The target was a bacterial histidine kinase, possibly a single domain of the full protein. Its site was largely helical, with a nonpolar patch bordered by charged side chains.

Target sequence: MAMRLSLLASQVEPHFLFNTLYGVRAYLGVIHSRLPRLAFRVDCADDLRHCAIPPLMLISLVENAVTHGIEPKKGAVEIVVNVARRQSEGQQQLLLTVADDGVGFGGSTGGNTSGSGIGLSNIRERLQHLYGGQASLSLTTRDGGGLQAGIVLPLQALPGKDH

Starting minibinder, 81 residues: LKEEYEFFVKMYNEAEERNKRIYKRKEEAIKNAKSKKDKERLKKDYKELKRILAVEMAILLKIVLKAREAYIEELKEEANQ

Folding the sequences together gives this model.
């Protein structure tokens, strides 16, 4: 009980995953209205909708992809947001990924990824604050261009309550 | 786009209220710390947490402003028809 950190109740005030996904879809819809060349897809298994996650994590990854991957690139672009279960060492984990086919790491900026670095560094620091070593942020370049950002968290459900 | 804009405004306001509750809890923990060593550790952690939350609010504000801009443009297009 204490090991679950009561992340849901005391320090994080987490949301159901479905609320976060609604926000992600809404934001990508807003961007699409101004940037019709953007296609997007948000995938999540139904049985994960009520998992607990910290608010603003996934949407921050999405915003990073928009600002640093999608907006700088001309032509058709795509963002895929995926939420899946992952098992590692007997523990159930939640894997949140945001993949884009944008400009990727260090395009014209070389090693200067100032904007993307600040947002992603903030996410990594927040994960450390909330989960210690039990969560992580990964970043990989994609074959053919673009970036994939992934967050791995312990899988938790929000408590069901009448009030 | 009105619904999306209103949704993100609500999200911003809720995050701001959540942060106020977090700040209050951390300030109380610092005030009630039992040793000078614990107090200094809590102050350092609080300073770092404030910076992290401020960056988060800046990102959320950017989202709100993009949604507002999209909504305003929709209204302009409707008025010009």
């Amino acid at each position: 009980m204490a090991m679950r950190l009561s992340l849901l109740a005391s320090q994080v005030e987490p949301h159901f995953l479905f609320n976060t996904l609604y926000g992600v879809r809404a934001y990508l819809g807003v961007i699409h209205s101004r940037l019709p060349r953007l296609a997007f897809r948000v995938d999540c298994a139904d049985d994960l909708r009520h998992c607990a996650i910290p608010p603003l994590m996934l949407i921050s990854l999405v915003e990073n992809a928009v600002t640093h991957g999608i907006e700088p690139k001309k032509g058709a672009v795509e963002i895929v947001v995926n939420v899946a279960r992952r098992q590692s060492e007997g523990q159930q984990q939640l894997l949140l990924t945001v993949a884009d086919d944008g400009v990727g790491f260090g395009g014209s900026t070389g090693g200067n990824t100032s904007g993307s670095g600040i947002g992603l560094s903030n996410i990594r620091e927040r994960l450390q604050h909330l989960y210690g070593g039990q969560a992580s942020l990964s970043l990989t370049t994609r074959d053919g261009g673009g970036l994939q950002a992934g967050i791995v968290l312990p899988l938790q459900a929000l408590p069901g309550k009448d009030h | 786009l009105k619904e999306e804009y209103e949704f993100f405004v609500k999200m911003y306001n809720e995050a701001e209220e959540r942060n106020k509750r977090i700040y209050k809890r951390k300030e109380e923990a610092i005030k009630n710390a039992k040793s000078k060593k614990d107090k200094e550790r809590l102050k350092k952690d609080y300073k770092e947490l404030k910076r992290i939350l401020a960056v988060e609010m800046a990102i959320l504000l950017k989202i709100v402003l993009k949604a507002r801009e999209a909504y305003i443009e929709e209204l302009k297009e409707e008025a010009n028809q």

Both binder helices lay against the patch, which included target A26, Y27, V30, L56 and I59. Helix 2 also reached target E63, E71, E125 and R126. Each step made one or two swaps in the incumbent, the best design so far. All structures and effects on binding described here were computed rather than measured.

The first step was L1→F/E73→D. The binder's N-terminal L1 rested on target V30 and S33, while E73 in helix 2 grazed target R34. Predicted affinity was essentially unchanged, and the incumbent stayed. F1 kept the same partners and D73 formed a salt bridge with target R34, but binder A67 and A70 lost their packing, perhaps cancelling any gain.

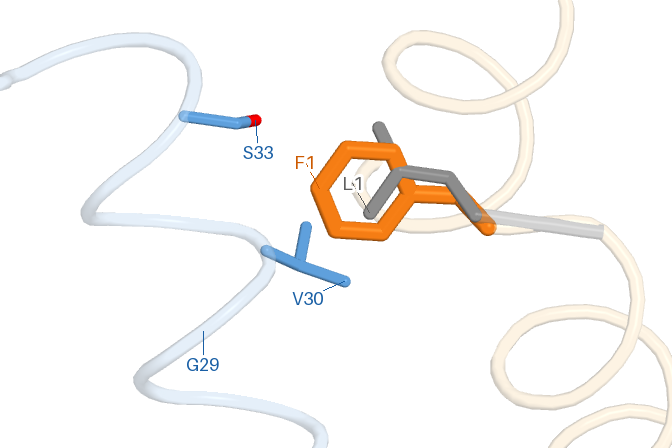
L1→F beside target V30 and S33, with the old side chain gray, the new one orange and target residues blue. Throughout, dashed lines are the polar contacts of just the one model drawn; the text goes by what most predictions agree on, which may be fewer bonds.

Next, N80→K altered a residue near the end of helix 2 that had no lasting target contact. The incumbent remained, as predicted affinity hardly moved. The lysine found no partner either, probably lying too far away to matter.

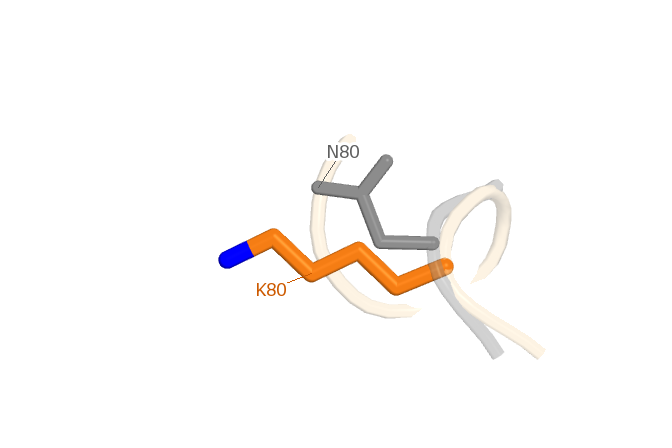
N80→K, with no target residue near enough to draw.

I63→K/E69→Y changed two helix 2 positions. I63 had nestled against target Y27, I59 and E63, and E69 had paired with target R34. Predicted affinity was far lower, and the variant, which could not be placed reliably, was dropped. Burying a charge at position 63 was a plausible cause, though the acidic partner for target R34 was gone too.

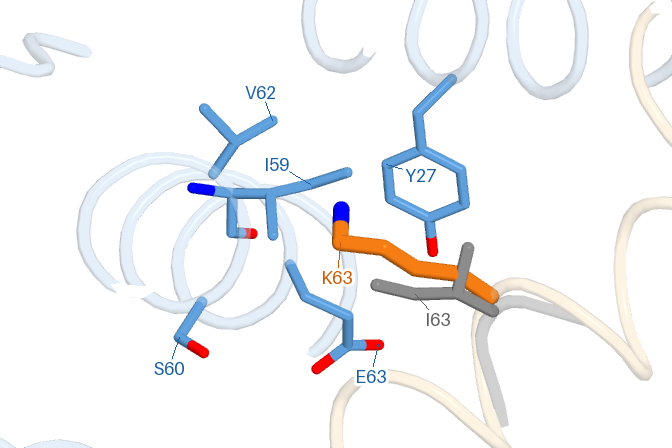
I63→K laid onto the earlier design's pose, with target Y27, I59 and E63.

In F8→W/I59→L, the helix 1 phenylalanine had touched target G23, A26, Y27 and I59, and the helix 2 isoleucine target S60 and E63. The pair was rejected for much lower predicted affinity. No dependable binding arrangement emerged. Both swaps preserved nonpolar character, suggesting a problem of size or shape.

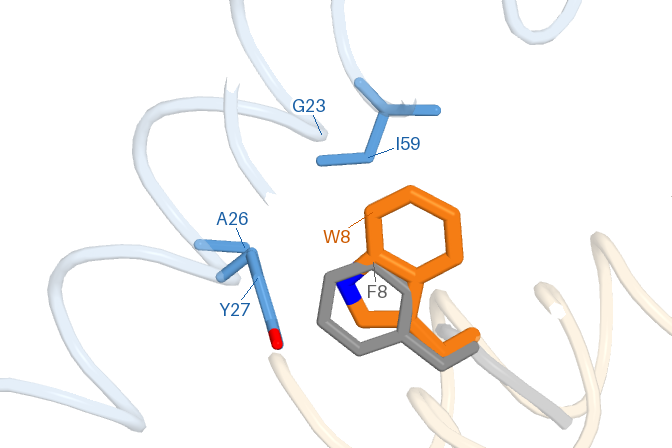
F8→W among target G23, A26, Y27 and I59.

E4→L/I52→K followed. E4 in helix 1 had leaned on target A26 and V30, and I52 in helix 2 on target E125 and R126. Predicted affinity fell far below the incumbent's, and neither swap was kept. The binder's placement was uncertain, but a lysine beside target R126 might have been repelled.

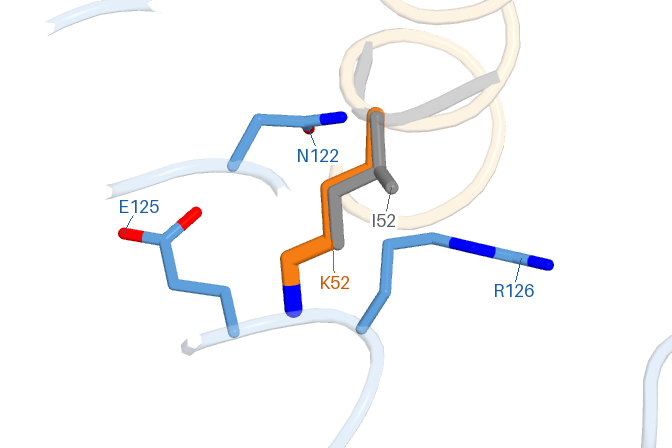
I52→K near target N122, E125 and R126.

R18→S/K62→Q removed two positive charges. R18 in helix 1 had contacted target E13 while sitting close to target R126, and K62 in helix 2 had formed a salt bridge with target E63. Predicted affinity was higher, making this the new incumbent. S18 hydrogen-bonded to target E13, whereas Q62 only brushed target E63. Relief of repulsion between the arginines may have outweighed the lost bridge, although neither swap was tested alone.

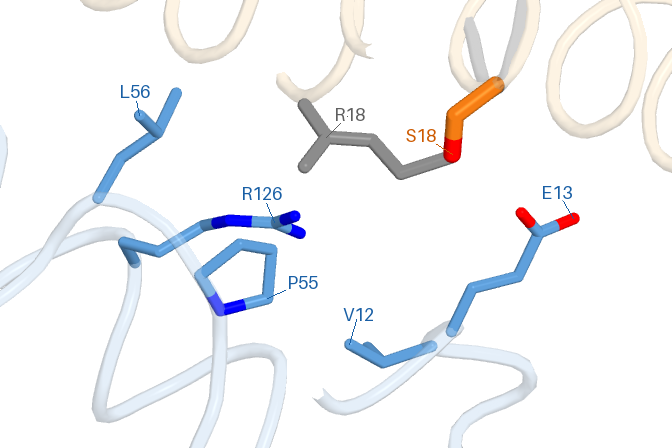
R18→S with target E13, L56 and R126.

The next step, E48→R, reversed the charge of a helix 2 residue with no persistent target contact. It gave higher predicted affinity and was carried forward. R48 made only glancing contact with target E125, and binder V55 gained packing against target I118. Charges act over a distance, so a positive residue probably suited the neighborhood of that glutamate even without a salt bridge.

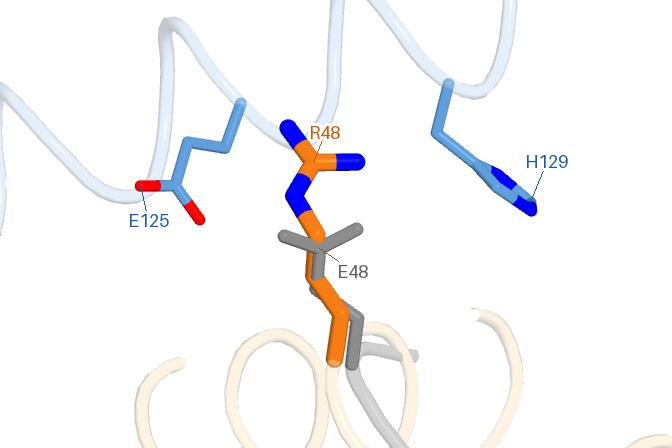
E48→R near target E125 and H129.

R51→Q/E77→F also fell in helix 2, where R51 had formed a salt bridge with target E125 and E77 had no regular partner. With predicted affinity about level, the incumbent held. Q51 just reached target N122, and F77 remained unengaged. The bridge thus seemed dispensable, possibly because binder R48 supplied positive charge nearby.

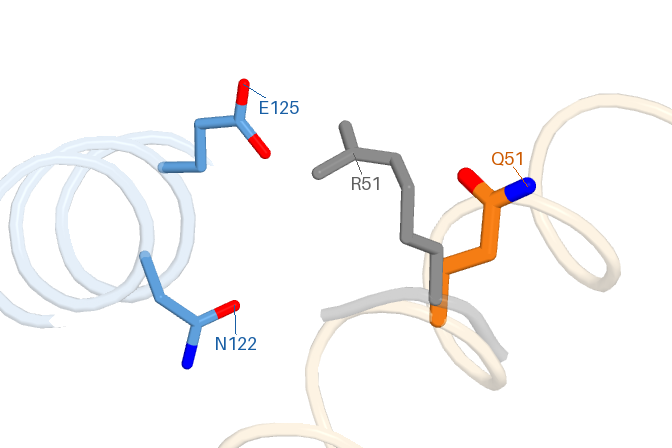
R51→Q beside target N122 and E125.

I52→Y replaced the isoleucine that lay against target E125 and R126 and made a backbone hydrogen bond to target N122. This swap alone sent predicted affinity far lower and was discarded. Of those partners, Y52 retained only target R126, while binder E4 and L49 lost their packing against target A26 and H129, respectively. The ring was probably too bulky to let the helix sit closely.

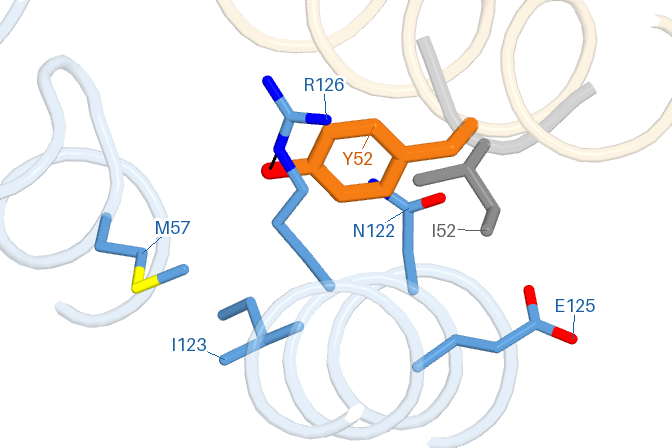
I52→Y with target N122, E125 and R126.

F8→L/L60→M involved both helices. F8 had covered target A26, Y27 and I59, and L60 had touched target L56. Predicted affinity came out higher, and both swaps entered the incumbent. L8 settled against target G23, A26 and Y27, while M60 spanned target L56 and I59. Binder M11 and A15 also gained contacts with target I59 and L56, respectively. A smaller side chain paired with a flexible one may have let the nonpolar surfaces mesh better.

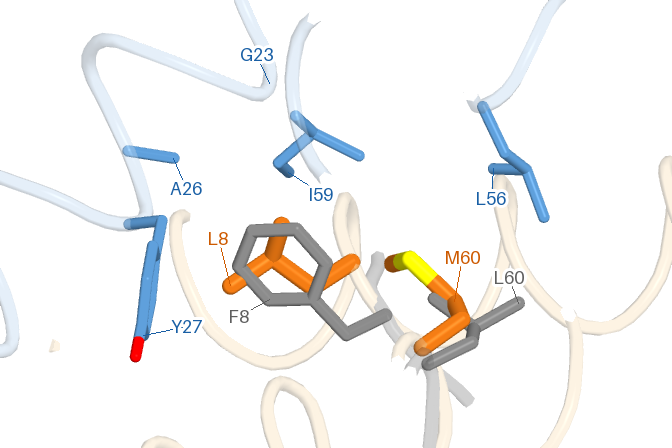
F8→L/L60→M with target G23, A26, Y27, L56 and I59.

Then came D45→N/K66→R in helix 2. D45 had hydrogen-bonded to target H129, while K66 had hydrogen bonds to target Y27 and T67 and salt bridges to target E63 and E71. Little changed in predicted affinity, so the incumbent stood. N45 lost its contact, and R66 kept all but the bridge to target E63. Arginine apparently filled most of the lysine's role.

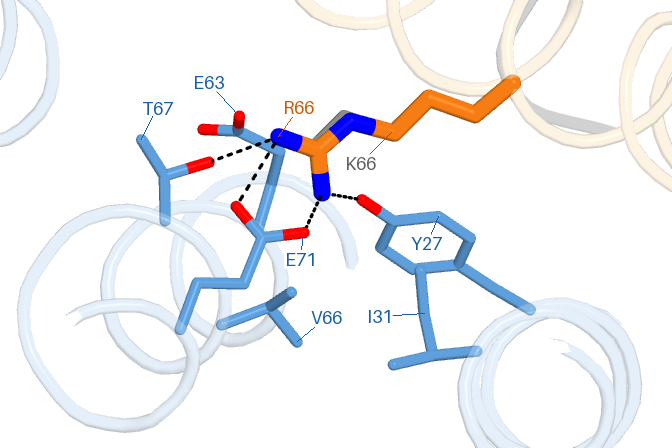
K66→R among target Y27, E63, T67 and E71.

E4→D/I63→R shortened the glutamate touching target A26 and replaced the isoleucine against target Y27, I59 and E63. Predicted affinity was much lower, and the variant was set aside. The binder adopted a different pose, with D4 skimming target H129 and R63 against target V12 and P55. The original site probably accommodated a long, charged residue at position 63 poorly.

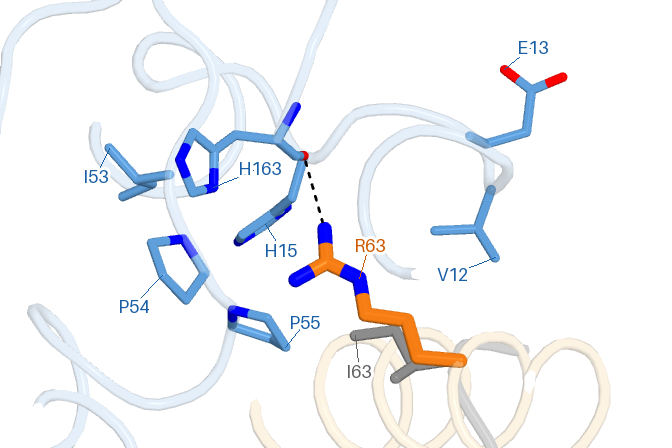
I63→R near target V12 and P55, with the old binder laid onto the new pose.

R51→A/I63→V trimmed two side chains, the arginine paired with target E125 and the isoleucine resting on target Y27, I59 and E63. The incumbent was retained, the variant's predicted affinity being far lower. The pose shifted, leaving A51 without a partner and V63 on target V12. Since losing the R51 bridge had been tolerated earlier, suspicion fell on valine's smaller volume, though alanine could have contributed.

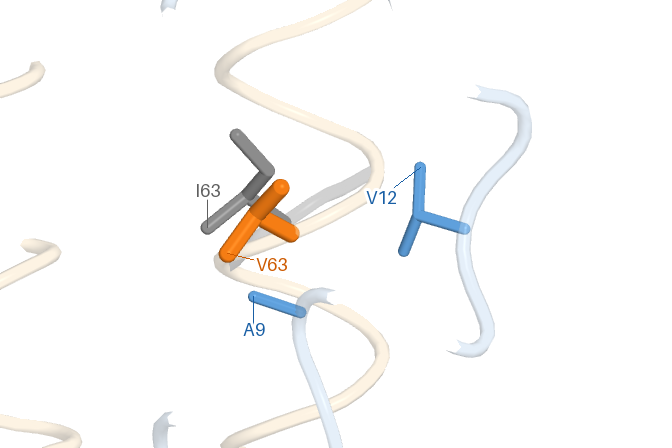
I63→V near target A9 and V12, with the old binder laid onto the new pose.

In N19→Y/I59→T, the helix 1 asparagine had lacked a steady contact, while binder I59 had lain across target S60 and E63. Lower predicted affinity ruled the pair out. Y19 reached target P55 and T59 kept the isoleucine's partners, but binder R21 lost packing against target E13. The contacts gave no clear explanation, though the smaller, polar threonine may have covered its patch less well.

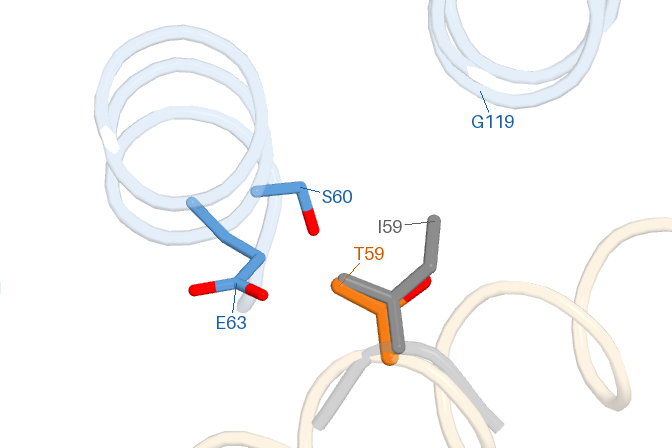
I59→T beside target S60, E63 and G119.

L8→D/E56→L added a charge to helix 1 and removed one from helix 2. L8 had contacted target G23, A26 and Y27, and E56 target L56. Predicted affinity dropped to a far lower level, and the swaps were abandoned. No trustworthy pose was found. Aspartate is costly to bury and probably suited the nonpolar patch badly, while losing a negative charge near target R126 may also have hurt.

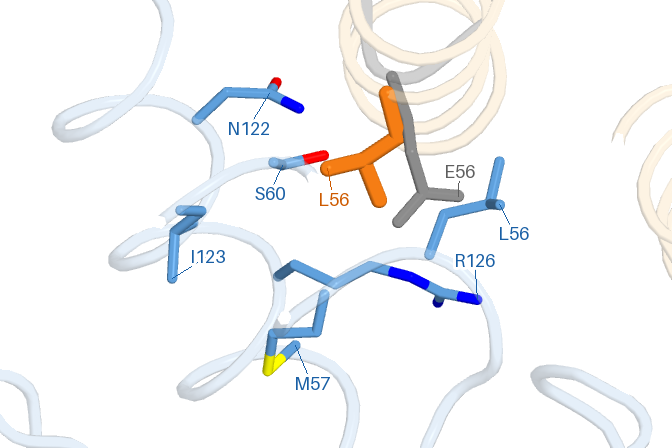
E56→L laid onto the earlier design's pose, with target L56, M57 and R126.

K26→H/L49→Y exchanged a helix 1 lysine that lightly touched target Q11 and a helix 2 leucine set against target H129. The result was much lower predicted affinity, leaving the incumbent in place. Both new residues contacted target Q11, with Y49 hydrogen-bonding to its backbone and also meeting target H129 and L130. Binder E69, however, lost its salt bridge to target R34. Bulk at one end might have disturbed the other, but the contacts did not explain so large a drop.

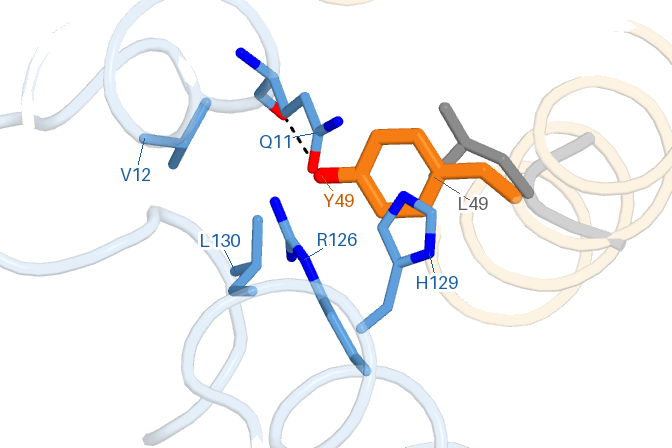
L49→Y with target Q11, H129 and L130.

The best design overall carried F8→L/R18→S/E48→R/L60→M/K62→Q. Its predicted affinity was far higher than the starting design's, and its interface was modelled with confidence.

Final sequence: LKEEYEFLVKMYNEAEESNKRIYKRKEEAIKNAKSKKDKERLKKDYKRLKRILAVEMAIMLQIVLKAREAYIEELKEEANQ

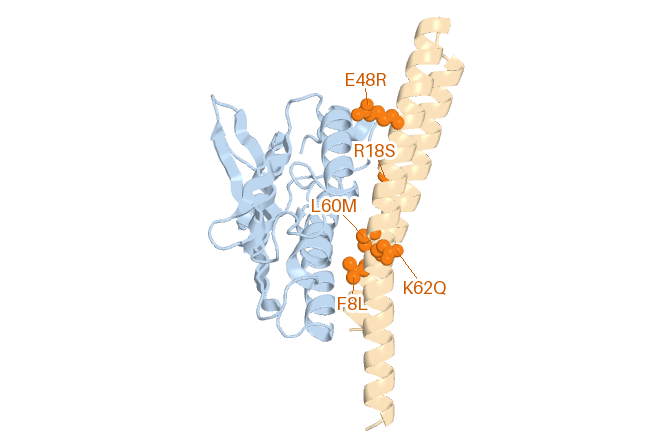
The whole final complex, with the target pale blue, the binder pale orange and side chains that differ from the start as orange spheres.

For this target, the predictions favored a closely fitted nonpolar core: binder L8, M11, M60 and I63 over target A26, Y27, L56 and I59, extended along helix 2 by binder L49, I52 and I59. Around it, they favored a positive residue at binder position 48 near target E125 and, as a pair, neutral polar residues at 18 and 62. Lysine or arginine at binder position 66 maintained the polar contacts with target Y27, T67 and E71.

The clearest thing to avoid was a bulky ring at binder position 52, where tyrosine alone sharply lowered predicted affinity. Paired swaps argued, less directly, against charges at binder positions 8, 52 and 63, tryptophan at 8, tyrosine at 49, and even conservative replacements for the isoleucines at 59 and 63.